# Minibinder variants against the bacterial UPF0235 protein trd_0618

Target sequence: MTFAPIDRAGPAVEFWVQVQPRAPRAEVAGSRRDALLVRVTAPPRDGEANEAVLRLLAETLHLPRGSIRIIAGTAQRRKRIRIDGLTSKELLERLAPILHRS

Starting binder, 81 residues: SNKEIAKKAIEVMRKIDEYLKGEFEMIQILLEDLEKHPDDEEYRKSIEANIKDEGKELGKKDPKLRELFEELIKIMKELNQ

The two are predicted to dock like this:
């Protein structure tokens, strides 16, 4: 399976993230299978890890924090992310430096 | 209607599939990454902690999964020696 973000009306984009909590460093570590691997230093508590994921995505993608939401998997390590105001093409362009390194 | 009830059941089954996928794939992905970079001690310790967390949660519901996660934890302890 491959990482394939999905366009939604709005515009918006949705994609899977696989979260590694308790990591030594916060980073977006490229794609793995059909998801983006996101490492955070926070423990696996819902609020701390979730906020760390969203903040890291906003910083990495240079997007407003408020445009990024978890729409499924809030209590799980596999999370569905939605970004309002962005297309899948724009997402992949912003991720290209990271996806090309892996 | 029964059609609406069936649609709800299909949706719930999709959530079950995604939940199980997330619980197992995270560990598999981390171990695959470890195989490529086996000497990062902090990363190995992070993986061990994540295996312990998953094993505790899943092992509560299924004794066979508990046994397998305990085996993984033994292996991670050997790697972290």
């Amino acid at each position: 399976m491959t990482f394939a973000p999905i366009d939604r009306a709005g515009p918006a984009v949705e994609f899977w993230v696989q979260v590694q909590p308790r990591a030594p460093r916060a980073e977006v570590a490229g794609s793995r299978r059909d998801a983006l691997l996101v490492r955070v230093t926070a423990p696996p508590r819902d609020g701390e890890a979730n906020e760390a994921v969203l903040r890291l995505l906003a910083e990495t993608l240079h997007l407003p924090r408020g445009s990024i939401r978890i729409i499924a998997g809030t209590a799980q390590r596999r999370k569905r992310i939605r970004i309002d105001g962005l297309t899948s093409k724009e997402l992949l362009e912003r991720l290209a430096p990271i996806l090309h390194r892996s | 209607s029964n059609k609406e009830i069936a649609k709800k059941a299909i949706e719930v089954m999709r959530k079950i599939d995604e939940y199980l996928k997330g619980e197992f794939e995270m560990i598999q992905i981390l171990l695959e990454d470890l195989e490529k970079h086996p000497d990062d001690e902090e990363y190995r310790k992070s993986i061990e902690a994540n295996i312990k967390d998953e094993g505790k949660e899943l092992g509560k519901k299924d004794p066979k999964l508990r046994e397998l996660f305990e085996e993984l934890i033994k292996i991670m302890k050997e790697l972290n020696q």

The site on trd_0618 is rich in arginine. Target strands present Gln18, Gln20, Arg32 and Arg39, while loops supply Arg33, Arg77 and the stretch from Pro21 to Arg25. The starting binder meets this surface mainly with helices 2 and 3. All structures and binding outcomes here are computed predictions, not measurements.

Each variant is made from the best design so far, called the incumbent, and compared with it.

## 1. A49L

Binder Ala49, in helix 3, only grazes target Arg22. Benchmarked against the starting design, the A49L variant ranks higher for predicted binding and becomes the incumbent.

Leucine rests against Arg22, probably covering the hydrocarbon stem of the arginine, which alanine is too short to reach well. Several contacts elsewhere also rearrange, so the benefit may not be wholly local.

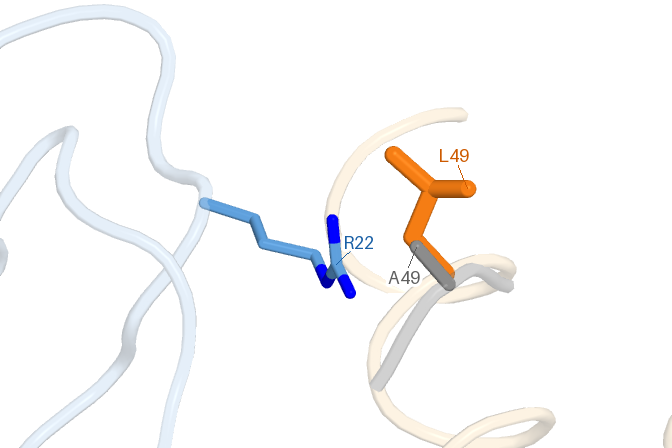
A49L beside target Arg22, with the old side chain gray, the new one orange and target residues blue. Throughout, dashed lines are the polar contacts of just the one model drawn; the discussion ignores those that don't recur across predictions.

## 2. K21Y and I29E

Binder Lys21, in a loop, touches target Met1 and the like-charged Arg78 and forms a salt bridge with Asp34. Binder Ile29, in helix 2, lies against target Gln18, Arg32 and Arg33. The model output for this pair is severely impaired binding, and the incumbent stays.

The variant cannot be placed reliably on the target. Putting a charge where isoleucine packs may be costly, but this variant alone cannot separate the two changes.

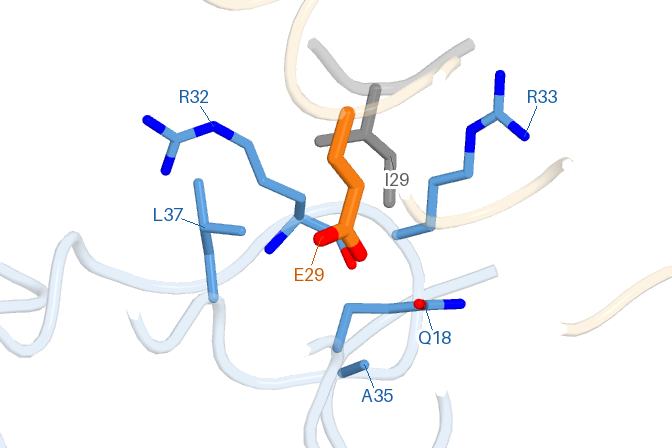
I29E laid onto the earlier design's pose, near target Gln18, Arg32, Arg33 and Leu37.

## 3. K21Y

Here binder Lys21, the salt-bridge partner of target Asp34, changes alone. The predicted outcome of K21Y is a less stable complex, and the change is dropped.

Tyrosine keeps only the contact with target Met1, and binder Glu25 loses its salt bridge to target Arg33. Lost charge pairing is a plausible cause. The setback is smaller than in variant 2, suggesting that I29E adds harm there.

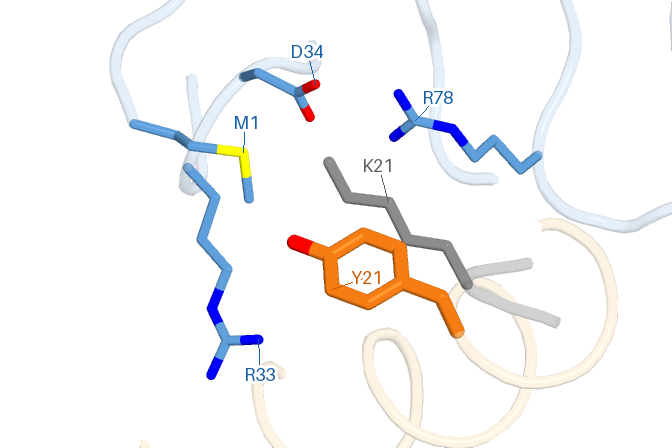
K21Y with target Met1, Arg33, Asp34 and Arg78.

## 4. Q28K

Binder Gln28, in helix 2, forms a hydrogen bond with target Arg33. With Q28K, predicted binding suffers, so glutamine stays.

Lysine makes almost no contact with Arg33. It cannot accept a hydrogen bond from arginine and carries the same charge, which probably makes it a poor neighbor.

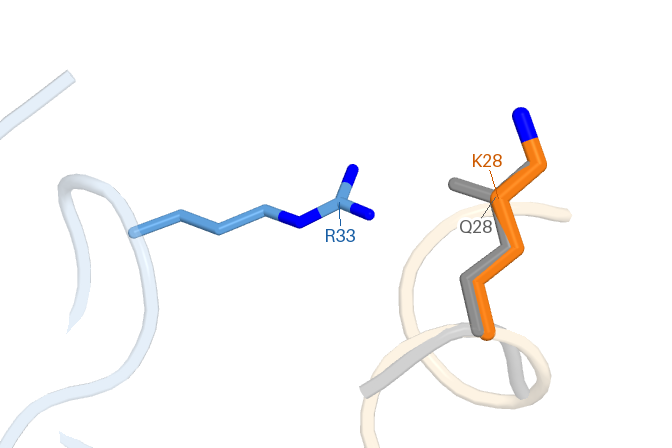
Q28K beside target Arg33.

## 5. E48I

Binder Glu48, in helix 3, has no lasting contact with the target. Against the incumbent, the E48I variant ranks higher for predicted binding and is carried forward.

Isoleucine makes no lasting contact either. Elsewhere, binder Glu25 gains a salt bridge to target Arg32 and binder Met26 settles on target Gln20, while binder Lys21 loses its bridge to target Asp34. The effect appears indirect, and the contacts do not establish its cause.

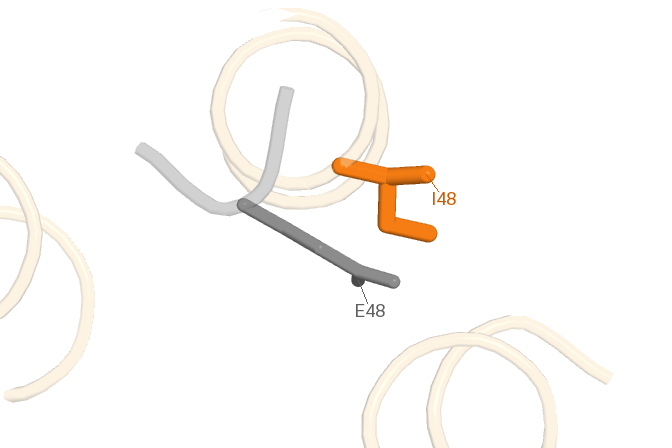
E48I, with no target residue close enough to be drawn.

## 6. S46T

Binder Ser46, in helix 3, hydrogen-bonds to the backbone of target Arg22 and touches Pro24. For S46T, the model returns greatly impaired binding, and serine is retained.

Threonine presses against target Arg22, Ala23 and Pro24 but lacks the backbone hydrogen bond. Its extra methyl group probably crowds the loop and keeps the hydroxyl out of position. Touching more residues does not make up for that.

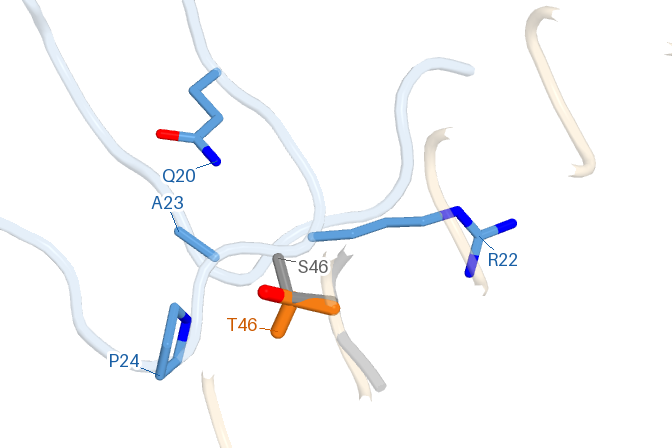
S46T with target Gln20, Arg22, Ala23 and Pro24.

## 7. D33H

Binder Asp33, in helix 2, makes a hydrogen bond to target Gln20 and a salt bridge to Arg39. D33H is predicted to destabilize the complex and is not kept.

Histidine hydrogen-bonds to Arg39, but both the charge pairing and the link to Gln20 are gone. A bulkier, mostly neutral ring seems unable to do both jobs of the small carboxylate.

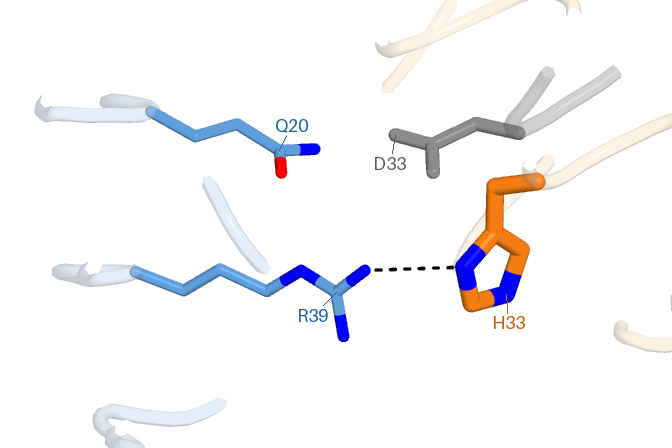
D33H with target Gln20 and Arg39.

## 8. E25F and N50Y

Binder Glu25, in helix 2, lies against target Gln18 and pairs with Arg32. Binder Asn50, in helix 3, hydrogen-bonds to the backbone of target Pro21. When both become aromatic, modelled binding suffers, and neither change is kept.

Phe25 contacts target Gln18, Arg32 and Arg33, and Tyr50 leans on Pro21. Packing thus replaces a salt bridge and a backbone hydrogen bond. Either exchange, or the added bulk, could be responsible.

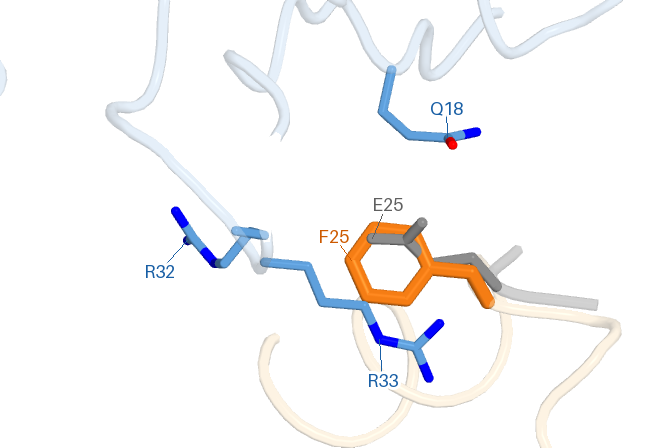
E25F with target Gln18, Arg32 and Arg33.

## 9. E25R and Y43H

Binder Glu25 pairs with target Arg32, while binder Tyr43, in helix 3, rests on target Pro24. Compared with the incumbent, this variant ranks far lower for predicted binding and is discarded.

No dependable bound arrangement emerges, so there are no new contacts to interpret. Arginine at position 25 may be repelled by target Arg32 and Arg33, and histidine may cover the proline less well, but neither effect is isolated.

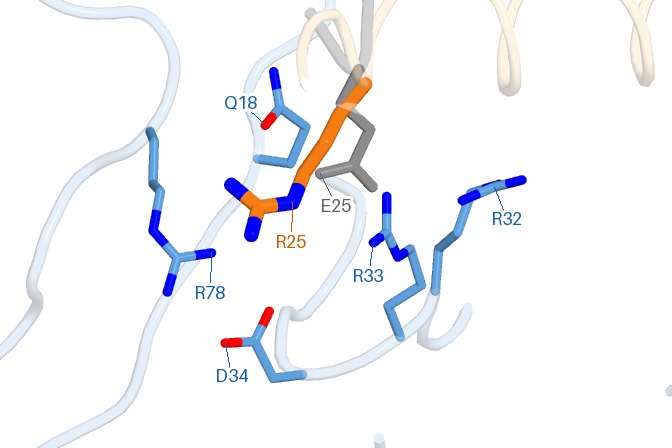
E25R with target Gln18, Arg32, Arg33, Asp34 and Arg78.

## 10. L49Q and D53N

Binder Leu49 and Asp53, a turn apart in helix 3, both touch target Arg22, and the aspartate also forms a salt bridge with it. The model output for L49Q with D53N is sharply impaired binding, so the incumbent stands.

Again the binder's placement is uncertain. Together the changes remove a nonpolar partner for the stem of Arg22 and a negative partner for its tip, which probably loosens the hold on that residue. Their separate shares are unknown.

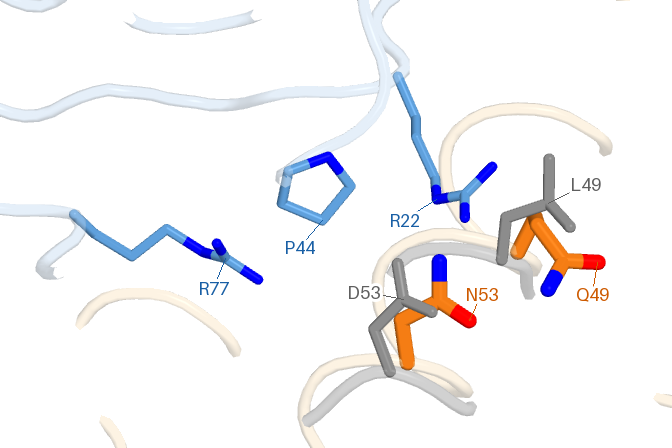
D53N and L49Q laid onto the earlier design's pose, with target Arg22, Pro44 and Arg77.

## 11. E25V

Binder Glu25, which touches target Gln18 and forms a salt bridge with Arg32, now changes alone. The computed outcome of E25V is a more stable complex, and this variant becomes the incumbent.

Valine sits against target Arg33, and binder Ile29 gains a contact with target Leu37. A compact nonpolar side chain may let helix 2 seat better on the strands, outweighing the lost salt bridge.

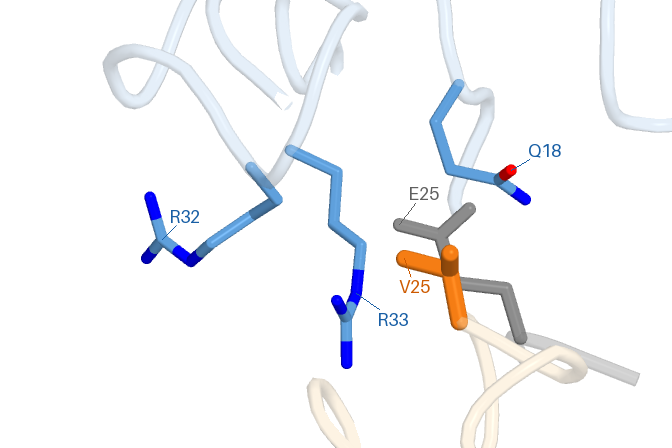
E25V with target Gln18, Arg32 and Arg33.

## 12. D40S and K56R

Binder Asp40 lies in the loop before helix 3 and Lys56 within that helix, and neither touches the target consistently in the incumbent. With D40S and K56R together, predicted binding improves, and both are carried forward.

Neither new side chain has a steady partner on the target. The contacts do not explain the gain, and it cannot be assigned to either change.

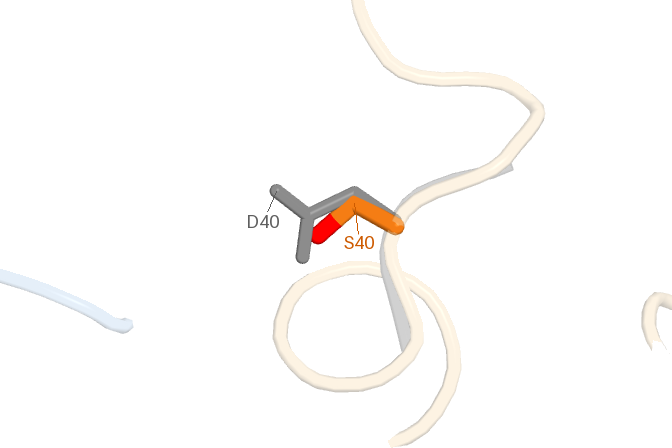
D40S, with no target residue near enough to be drawn.

## 13. V25E

In the current incumbent, binder Val25 rests on target Gln18, and V25E restores the starting residue. Benchmarked against the incumbent, the variant ranks much lower for predicted binding, so valine stays.

Glutamate still touches Gln18 and forms salt bridges with target Arg32 and Arg33. The cost of stripping water from a carboxylate at this position may exceed what those bridges return.

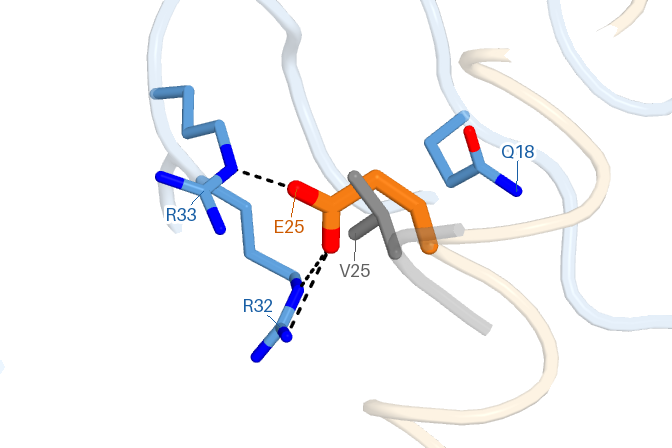
V25E with target Gln18, Arg32 and Arg33.

## 14. S46E

Binder Ser46 still bonds to the backbone of target Arg22 and sits against Pro24. For S46E, the model reports heavily impaired binding, and the change is rejected.

The prediction settles on no trustworthy complex. Taken with S46T, this suggests a space too tight for larger side chains, even one whose charge complements the nearby arginines.

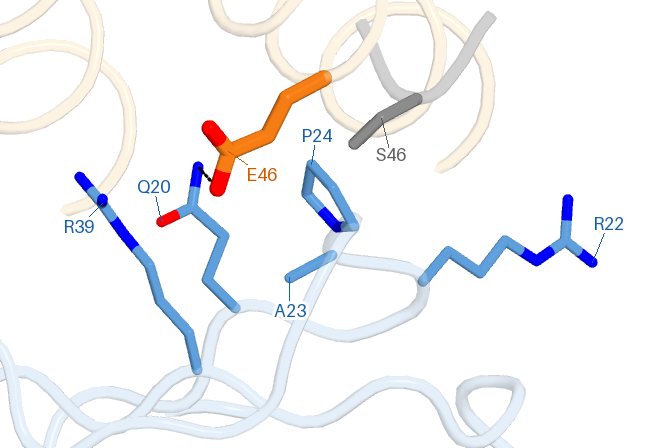
S46E with target Gln20, Arg22, Ala23, Pro24 and Arg39.

## 15. K52E

Binder Lys52, in helix 3, has no persistent target contact. K52E is predicted to leave the stability of the complex about unchanged, and the incumbent stays.

Glutamate finds no partner either. Binder Glu54 gains packing against target Arg77, while binder Tyr43 loses a hydrogen bond to target Arg25. Simply making the binder more negative seems to offer little here.

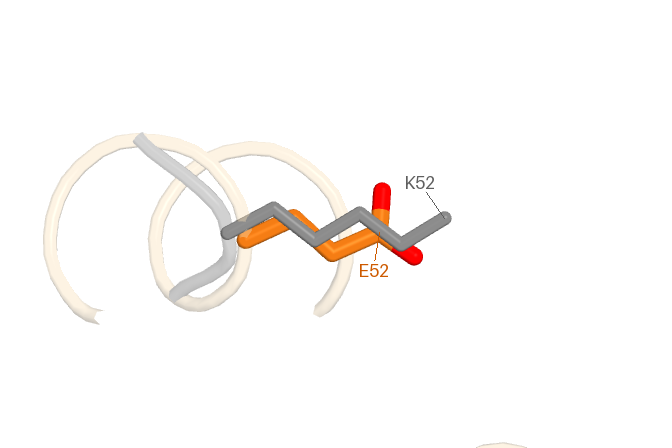
K52E, with no target residue within drawing range.

## 16. V25E and E42A

Binder Val25 touches target Gln18. Binder Glu42, in helix 3, touches target Pro24 and forms a salt bridge with Arg25. With V25E and E42A, computed binding suffers, and both are dropped.

Glu25 pairs with target Arg32, while binder Ile29 leaves target Leu37. Ala42 keeps the Pro24 contact but loses the bridge. V25E alone does more damage, so it could account for this decline, and E42A is not shown to be harmful.

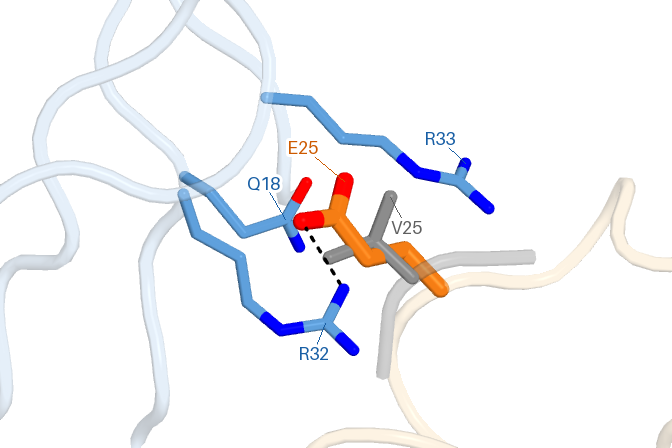
V25E near target Gln18, Arg32 and Arg33.

## 17. Y43D

Binder Tyr43 lies on target Pro24 and hydrogen-bonds to Arg25. Set against the incumbent, the Y43D variant ranks far lower for predicted binding and is not adopted.

Aspartate hardly reaches Pro24 and makes no bond to Arg25, and binder Glu42 loses its bridge to that arginine too. The tyrosine ring probably supplies reach and a broad surface for the proline that a short acid cannot.

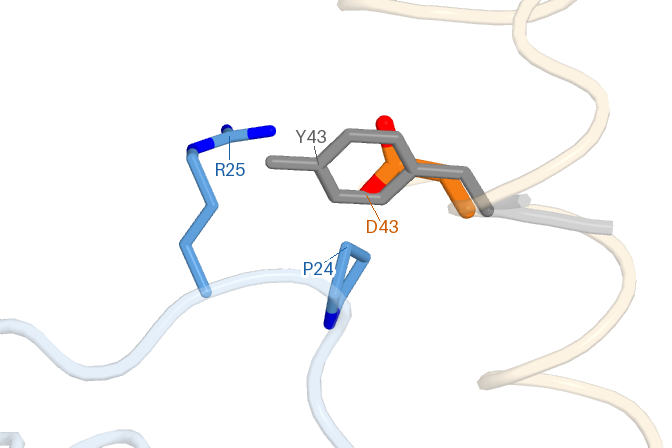
Y43D with target Pro24 and Arg25.

## 18. V25E and M26S

Binder Val25 and Met26, neighbors in helix 2, rest on target Gln18 and Gln20 respectively. The expected outcome of changing both is a destabilized complex, so the incumbent holds.

Glu25 again pairs with target Arg32, and Ser26 touches target Arg77 instead of Gln20. The decline is milder than with V25E alone, so glutamate is the likelier cause, and a need for methionine is not established.

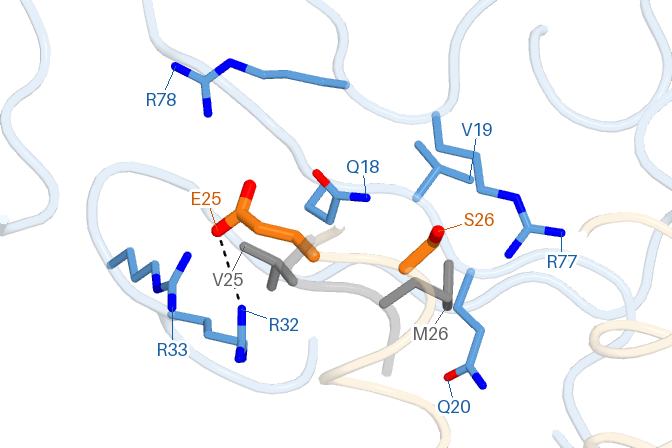
V25E and M26S with target residues including Gln18, Gln20, Arg32 and Arg77.

## 19. D33E

Binder Asp33 links target Gln20 and Arg39, and D33E lengthens it by one methylene group. Predicted binding suffers, and aspartate stays.

Glutamate makes the same hydrogen bond and salt bridge, so the contacts do not explain the difference. The longer chain may have to give up more freedom or adopt a strained shape to make them.

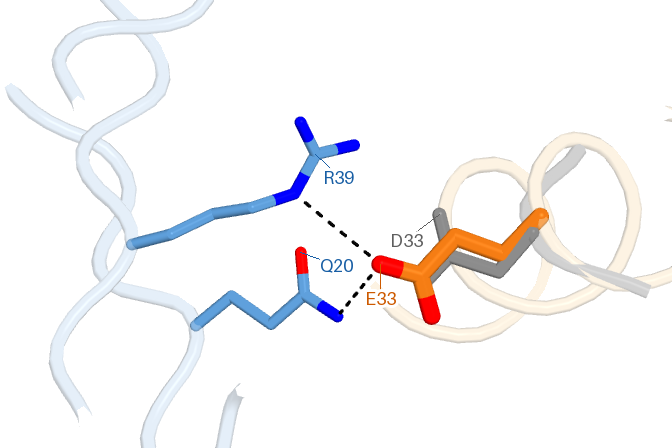
D33E with target Gln20 and Arg39.

## The final design

The best design is variant 12, which carries E25V, D40S, E48I, A49L and K56R. It ranks far above the starting binder for predicted binding, and its interface is modelled with confidence.

Final sequence: SNKEIAKKAIEVMRKIDEYLKGEFVMIQILLEDLEKHPDSEEYRKSIILNIKDEGRELGKKDPKLRELFEELIKIMKELNQ

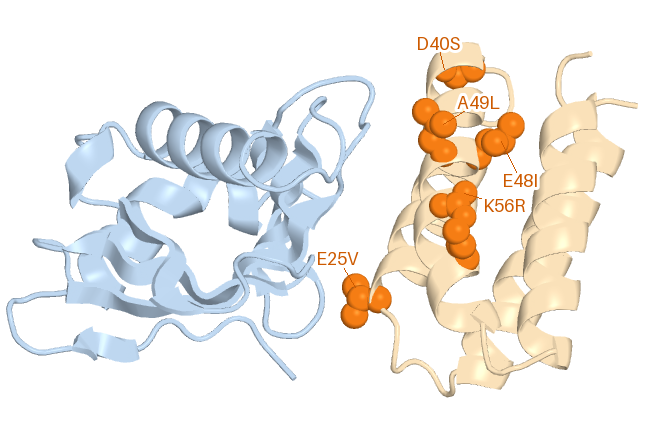
The whole final complex, with the target pale blue, the binder pale orange and side chains that differ from the start as orange spheres.

## What this target wants from a binder

Along the target loop from Pro21 to Arg25, the predictions favor a close fit by binder helix 3. That means a small serine at 46 bonding to the backbone, a tyrosine at 43 covering target Pro24, and leucine at 49 with aspartate at 53 engaging target Arg22. Binder Asn50 adds another backbone hydrogen bond, and binder Glu42 and Glu54 pair with target Arg25 and Arg77, though none of these three is changed alone.

On helix 2, the predictions favor valine at 25 and isoleucine at 29, which together cover target Gln18 and Leu37. They prefer glutamine to lysine at 28, and aspartate to glutamate or histidine at 33, facing target Gln20 and Arg39. Positions without steady contact can matter too, as E48I and the D40S and K56R pair suggest.

The predictions argue against enlarging binder Ser46, replacing Lys21 with tyrosine, or adding positive charge beside target Arg33. They also disfavor acids at the packing positions 25, 43 and probably 29. Despite its many arginines, this surface appears to reward negative charge only where the side chain also fits.